# Shaping a minibinder against PhoB

A tyrosine stands out from a helix of our target, beside a patch of isoleucines, a proline and a phenylalanine, with acidic residues around the rim. The protein is PhoB from Sphingobacteriaceae, an OmpR-family response regulator of the phosphate regulon.

Target sequence: MKRTNILVIEDDHAIRDIVSYVLWSEGYDVLTCDTLEPLEQIAACRPELIVLDEWINAREGTMLCKEIKKIHQLARVPVIILSTASDIEQIALSCKADGFVHKPFDVDVLLAEIKKCLTKNADAISHQ

Starting binder, 63 residues: MNFLELFREFIEANDSKMSPSVKSQADKLYRRLERAEDKTGDEEFREFFEIFIDYILYLIQSQ

Co-folded model of the target and the binder:
């Protein structure tokens, strides 16, 4: 049985590790990065969803989200932004992210957002 | 080493530092660790314990 592949981009080890555990325990394949990687490396992972911190080592993850949405190999992959920002909804809209989760978070809230984005994406693909 | 007992002792030692929401999350993580004990090897179980403790410390620091 093939597991959904999720890529987590997060420099805080506590967040990265708990997210990896929770997703693994729910039956996902999880890959993690603690840096912003080139688009070629992200595409090579063949992610079906990306969890992306707004800030990775003081660099804007939202710029990566914008670039992901521009390339054919990744444009349909849902992206969820993690952020402490009070205006996270506007930030997610501006980079065309598919969801957002406010930090700090209940792990069940993140899991619910992931499932929602995966379901919505599957429906969109089946109607095309 | 009894990681479930160490986890409970950690929660008790840090109770005064936890908001209700952090305490709720810590209790949920304790139950996840409890359910994992019979399903994981000793090294993996220790790793889960450390992951959960680190996340609770992150939550405490982020309050």
């Amino acid at each position: 049985m093939k597991r959904t592949n999720i890529l987590v981009i997060e420099d805080d080890h506590a967040i990265r590790d708990i997210v990896s555990y929770v997703l693994w325990s729910e039956g996902y394949d999880v890959l993690t990065c603690d840096t912003l990687e080139p688009l070629e490396q992200i595409a090579a992972c063949r992610p079906e969803l990306i969890v992306l911190d707004e800030w990775i080592n003081a660099r804007e993850g939202t710029m990566l989200c914008k670039e992901i949405k521009k390339i054919h190999q990744l444009a349909r992959v849902p992206v969820i932004i993690l952020s402490t920002a009070s205006d996270i909804e506007q930030i997610a809209l501006s980079c065309k992210a598919d969801g957002f989760v406010h930090k700090p978070f209940d792990v069940d809230v993140l899991l619910a957002e992931i499932k929602k984005c995966l379901t919505k994406n599957a429906d969109a693909i089946s109607h095309q | 080493m009894n990681f479930l007992e160490l986890f409970r002792e950690f929660i008790e030692a840090n109770d005064s530092k936890m908001s209700p929401s952090v305490k709720s999350q810590a209790d949920k993580l304790y139950r996840r660790l409890e359910r994992a004990e019979d399903k994981t090897g000793d090294e993996e179980f220790r790793e889960f314990f450390e992951i959960f403790i680190d996340y609770i410390l992150y939550l405490i620091q982020s309050q």

Every structure and binding change here comes from computation, and none has been observed at the bench.

That tyrosine is the target's Y21. The binder's third helix lies against it and its neighbours I15, I18 and P104, while the second helix reaches toward the acidic E26, D106 and D108. All mutations are in the binder, and each trial builds on, and is compared with, the running best.

## R32K and S62N

Do R32K and S62N compromise recognition of the target? No, predicted recognition improves, and this variant becomes the running best.

The binder's R32 hydrogen-bonds to the target's S25 and forms salt bridges with E26 and D108, whereas lysine only grazes Y21, V107 and D108. At position 62, serine rests on the target's P104, which asparagine merely brushes. These thinner contacts do not explain the gain.

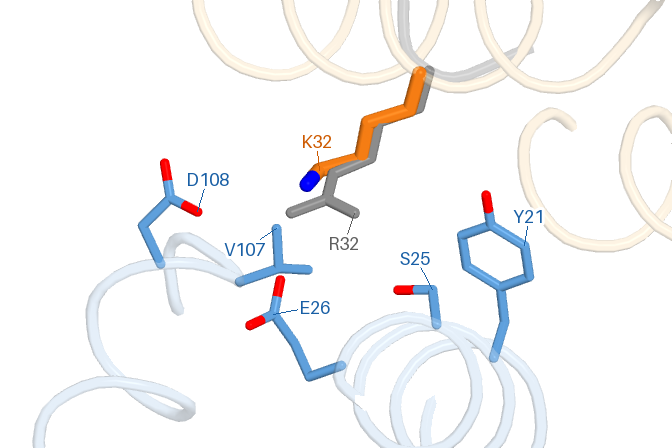
R32K near Y21, S25, E26 and D108, with the old side chain gray, the new one orange and target residues blue. Only one of the repeated predictions is pictured each time, with dashes for its possible hydrogen bonds; the discussion ignores those that don't recur across predictions.

## Y55L and Y58W

Should Y55L and Y58W go into affinity maturation? No, they are predicted to undermine binding severely.

The binder's Y55 sits on the target's I18 and hydrogen-bonds to the backbone of F105, while Y58 covers I15 and P104. The variant has no reliable docked arrangement. Leucine cannot supply that bond and tryptophan may be too bulky, so either could be responsible.

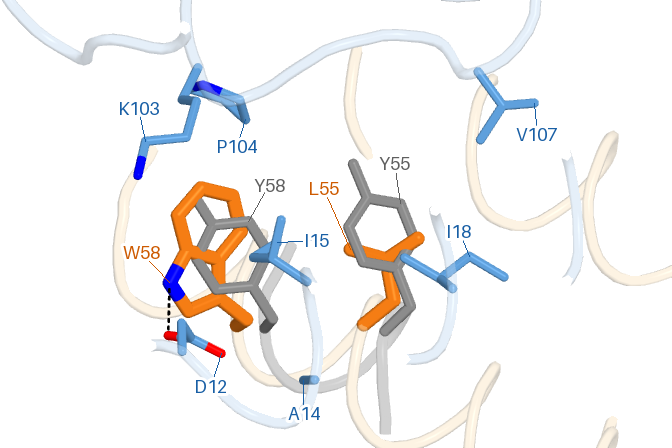
Y55L and Y58W near the target's I15, I18 and P104.

## F48A and L59M

Is a variant with F48A and L59M worth synthesizing for tighter binding? Probably, since predicted binding improves. Both mutations join the running best.

The binder's F48 touches the target's Y21 and W24, while alanine keeps only Y21. Methionine settles on P104, which leucine only skims. The binder's K32 now meets Y21 and hydrogen-bonds to S25, Q25 switches its bond from D106 to the V107 backbone, and D54 loses its bond to H13. A smaller residue and a more flexible one may let the helices reseat, though neither is tested alone.

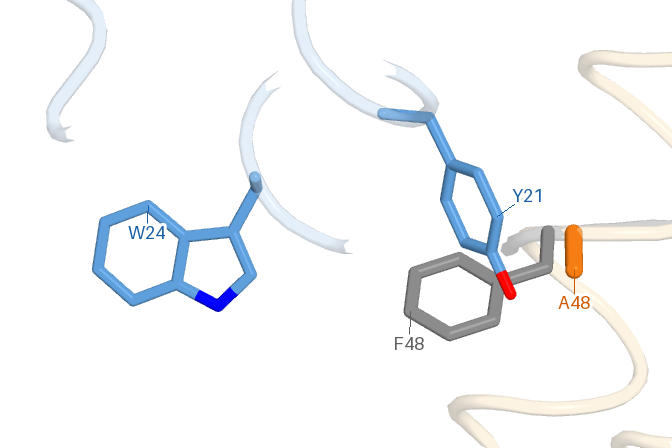
F48A beside the target's Y21 and W24.

## K28A and Y55F

What do K28A and Y55F do to affinity? Predicted affinity falls steeply, so we keep the running best.

Alanine gives up K28's salt bridges to the target's D106 and D108, although the binder's K32 picks up D108. Phenylalanine still touches I18 and F105 but loses I15 and, lacking a hydroxyl, the backbone bond. Two polar anchors disappear together, so we cannot divide the cost.

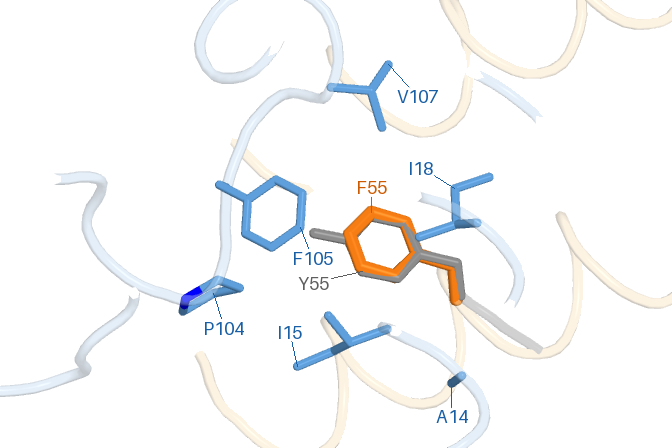
Y55F among the target's I15, I18 and F105.

## Y55F and Y58D

Do Y55F and Y58D reduce affinity? Yes, the predicted drop is large.

F55 touches the target's I18, F105 and V107 without a hydrogen bond. In the running best, Y58 lies over D12, I15 and P104. Aspartate trades that cover for a contact with A14 and brings a negative charge close to D12, where repulsion probably adds to the loss.

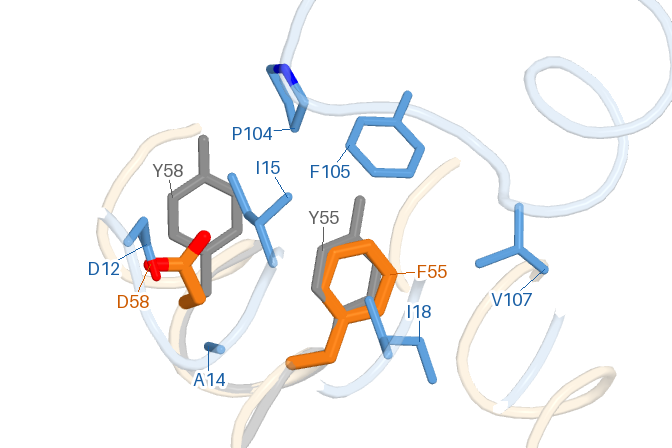
Y55F and Y58D near the target's D12, I15, P104 and F105.

## K32N and Y55H

After K32N and Y55H, does binding go down? Yes, sharply in the prediction, which yields no trustworthy pose.

Asparagine may be too short to reach the target's Y21 and S25 as K32 does. Histidine can form hydrogen bonds, but its smaller ring may not span the gap to the F105 backbone.

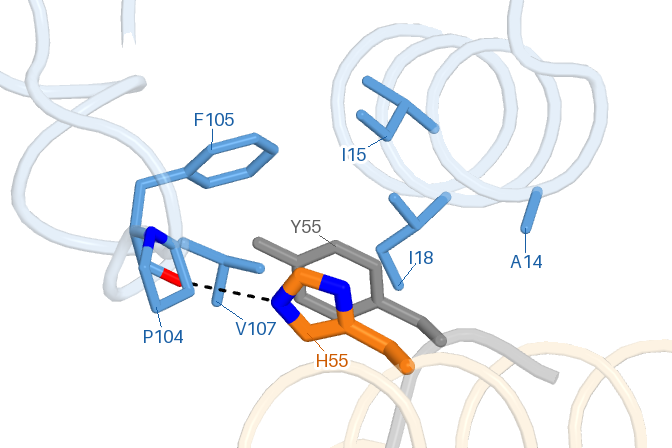
Y55H near the target's I15, I18 and F105.

## F52V and Y58R

Is recognition compromised by F52V and Y58R? Yes, predicted recognition is much poorer.

The binder's F52 touches both I18 and Y21 on the target, but valine reaches only Y21. Arginine forms a salt bridge with D12 while abandoning I15 and P104. The binder's L29 and M59 also lose I18 and P104, respectively. New charge pairs, including K32 with the target's E26, apparently cannot repay the lost nonpolar packing.

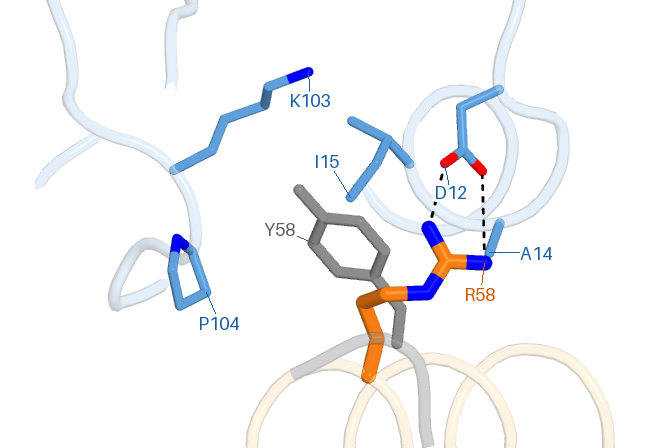
Y58R near the target's D12, I15 and P104.

## M59D and N62D

Do M59D and N62D belong in a maturation round? No, modelled binding suffers badly, and the binder's placement becomes uncertain.

M59 lies against the target's P104, with N62 at its fringe. Two carboxylates would probably be poor company for a nonpolar proline ring, especially on an already acidic surface.

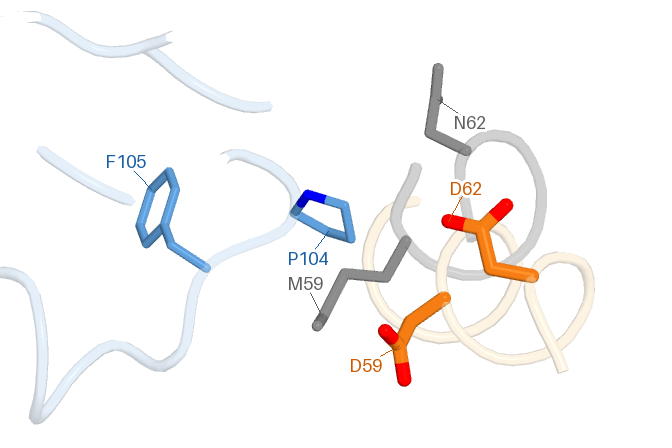
M59D and N62D beside the target's P104 and F105.

## Y55F and N62A

Would Y55F with N62A be worth making? No, it is expected to bind worse.

Alanine gains packing against the target's P104, but F55 again loses I15 and the F105 backbone bond. The binder's K32 also lets go of Y21 and S25, and Y58 of D12. The decline is milder than with the earlier Y55F pairs, suggesting that the partner mutation matters too.

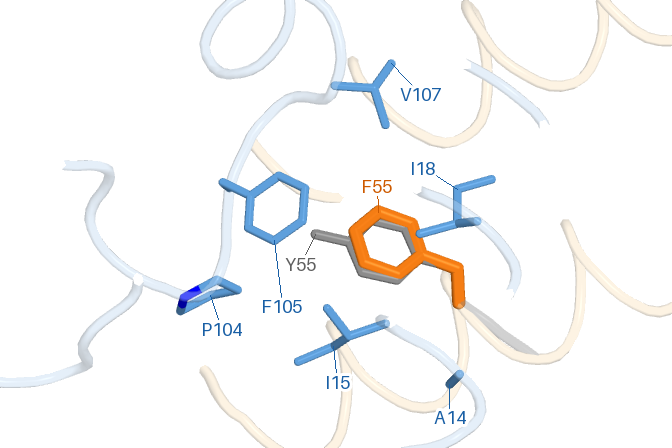
Y55F facing the target's I18 and F105.

## I51V and N62D

How does affinity respond to I51V and N62D? The computed affinity decreases.

The binder's I51 spans the target's D17, I18 and Y21, and valine, one carbon smaller, misses Y21. D62 makes no lasting contact, and K32 and Y58 lose the same partners as in the previous trial. Since the binder still docks with D62, M59D may be the more disruptive half of that earlier pair.

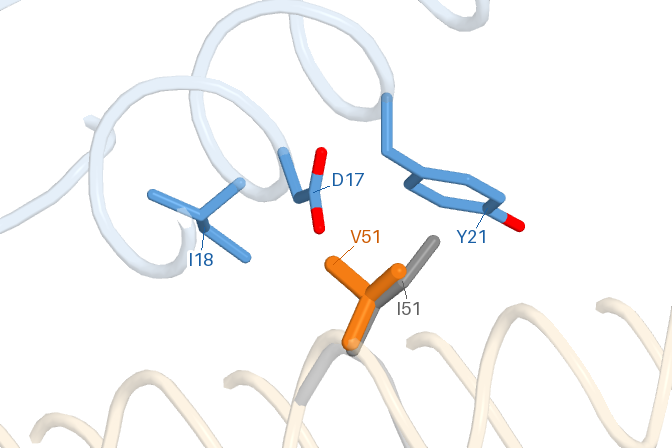
I51V beside the target's D17, I18 and Y21.

## Y55R and Y58L

Do Y55R and Y58L lower affinity? Yes, predicted affinity plunges, and no convincing complex emerges.

Arginine would put a charge where Y55 nestles among the target's I15, I18 and F105. Leucine is nonpolar, but probably covers I15 and P104 less fully than the broad ring of Y58.

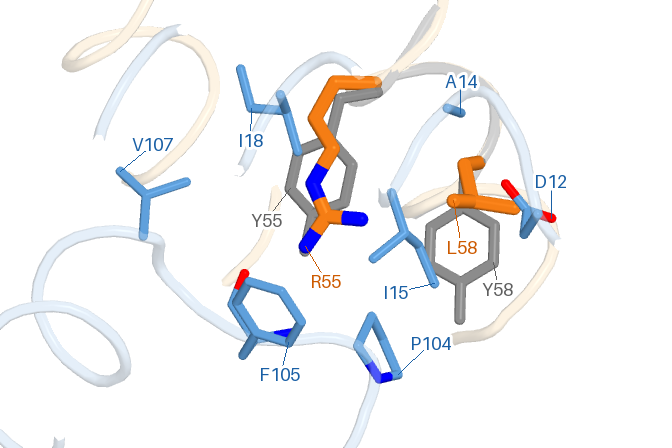
Y55R and Y58L near the target's I15, I18 and P104, with the variant laid onto the earlier design's pose.

## D54L and Y55F

Does binding fall after D54L and Y55F? Yes, by a wide margin in the model.

Like aspartate, leucine at 54 only grazes the target's H13 and A14, so it adds no packing. F55 once more lacks I15 and the backbone bond, while K32 and Y58 slip as before. The contacts do not explain why this is so much costlier than Y55F with N62A.

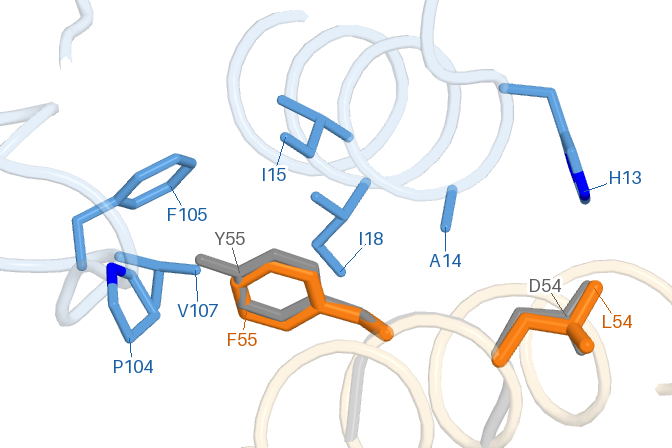
D54L and Y55F near the target's H13, A14, I18 and F105.

## Y55Q and N62R

Do Y55Q and N62R impair recognition? Yes, the predicted damage is heavy, leaving no dependable pose.

Glutamine offers hydrogen bonding but no ring to lay against the target's I15, I18 and F105. Arginine adds bulk and charge near P104, and its share of the loss is unknown.

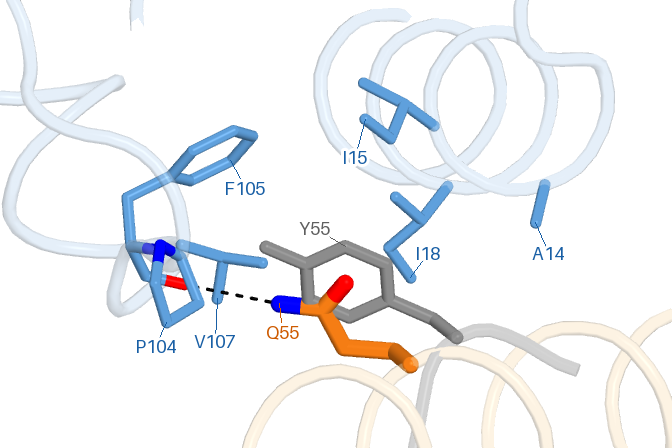
Y55Q near the target's I15, I18 and F105.

## N2D and F49M

Should we take N2D and F49M into maturation? They look optional, as predicted binding is about level. The running best stays.

Neither position 2, in a binder loop, nor 49, on its third helix, holds a steady target contact before or after. Y55 loses its packing against the target's F105, at no evident cost.

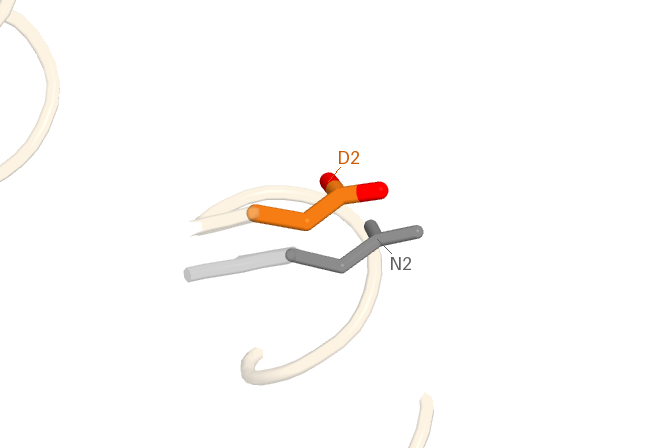
N2D, with no target residue close enough to be drawn.

## Y55D and M59N

Does a variant carrying Y55D and M59N merit synthesis? No, it is predicted to bind far worse.

The binder adopts a different pose, in which neither new residue keeps hold of the target. Short polar side chains seem ill suited to replace Y55 on I15, I18 and F105, and M59 on P104.

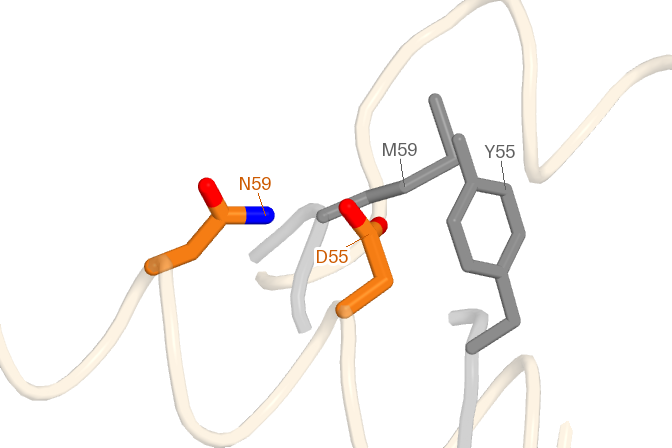
Y55D and M59N, with the old binder laid onto the new pose and no target residue close enough to be drawn.

## Y55Q and M59L

What effect do Y55Q and M59L have on affinity? Predicted affinity decreases greatly, and the pose cannot be assigned with confidence.

Leucine, beside the target's P104, restores a residue that docks acceptably in the starting design. Suspicion therefore falls mainly on glutamine, which removes Y55's aromatic packing.

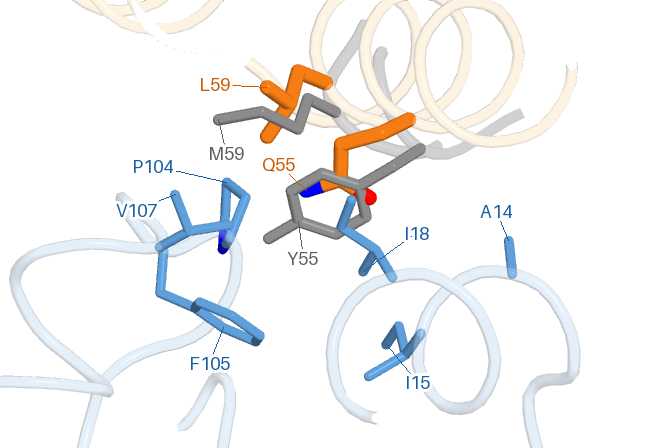
Y55Q and M59L near the target's I18, P104 and F105.

## What this target wants

The overall best carries R32K, F48A, L59M and S62N. It is predicted to bind better than the start, with a confidently modelled interface.

Its sequence: MNFLELFREFIEANDSKMSPSVKSQADKLYRKLERAEDKTGDEEFREAFEIFIDYILYMIQNQ

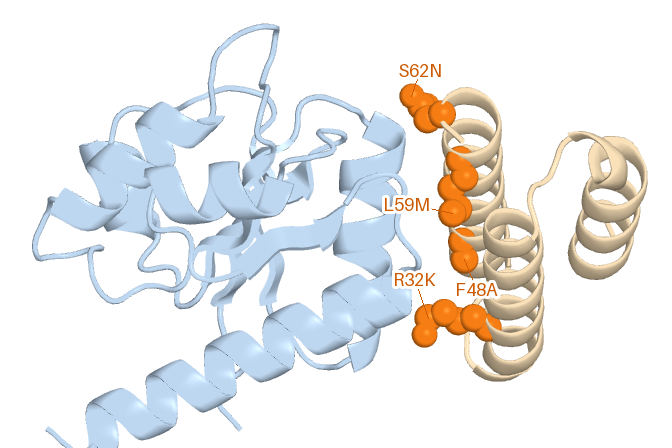
The final complex, with the target pale blue, the binder pale orange and the side chains changed from the start as orange spheres.

The predictions favor tyrosine at binder position 55, with a ring for the target's I15, I18 and F105 and a hydroxyl for the F105 backbone. Every variant replacing it fares worse, although each carries a second mutation.

Around it they favor broad nonpolar cover: Y58 over the target's I15 and P104, I51 and F52 over I18 and Y21, L29 on I18, and M59 on P104. A small alanine suffices at 48. At the rim, they favor the binder's K28 paired with D106 and D108, Q25 bonded to the V107 backbone, and K32 reaching Y21 and S25.

They argue against shrinking the central side chains, placing charges at 55, 58 or 59, and trading nonpolar packing for a salt bridge.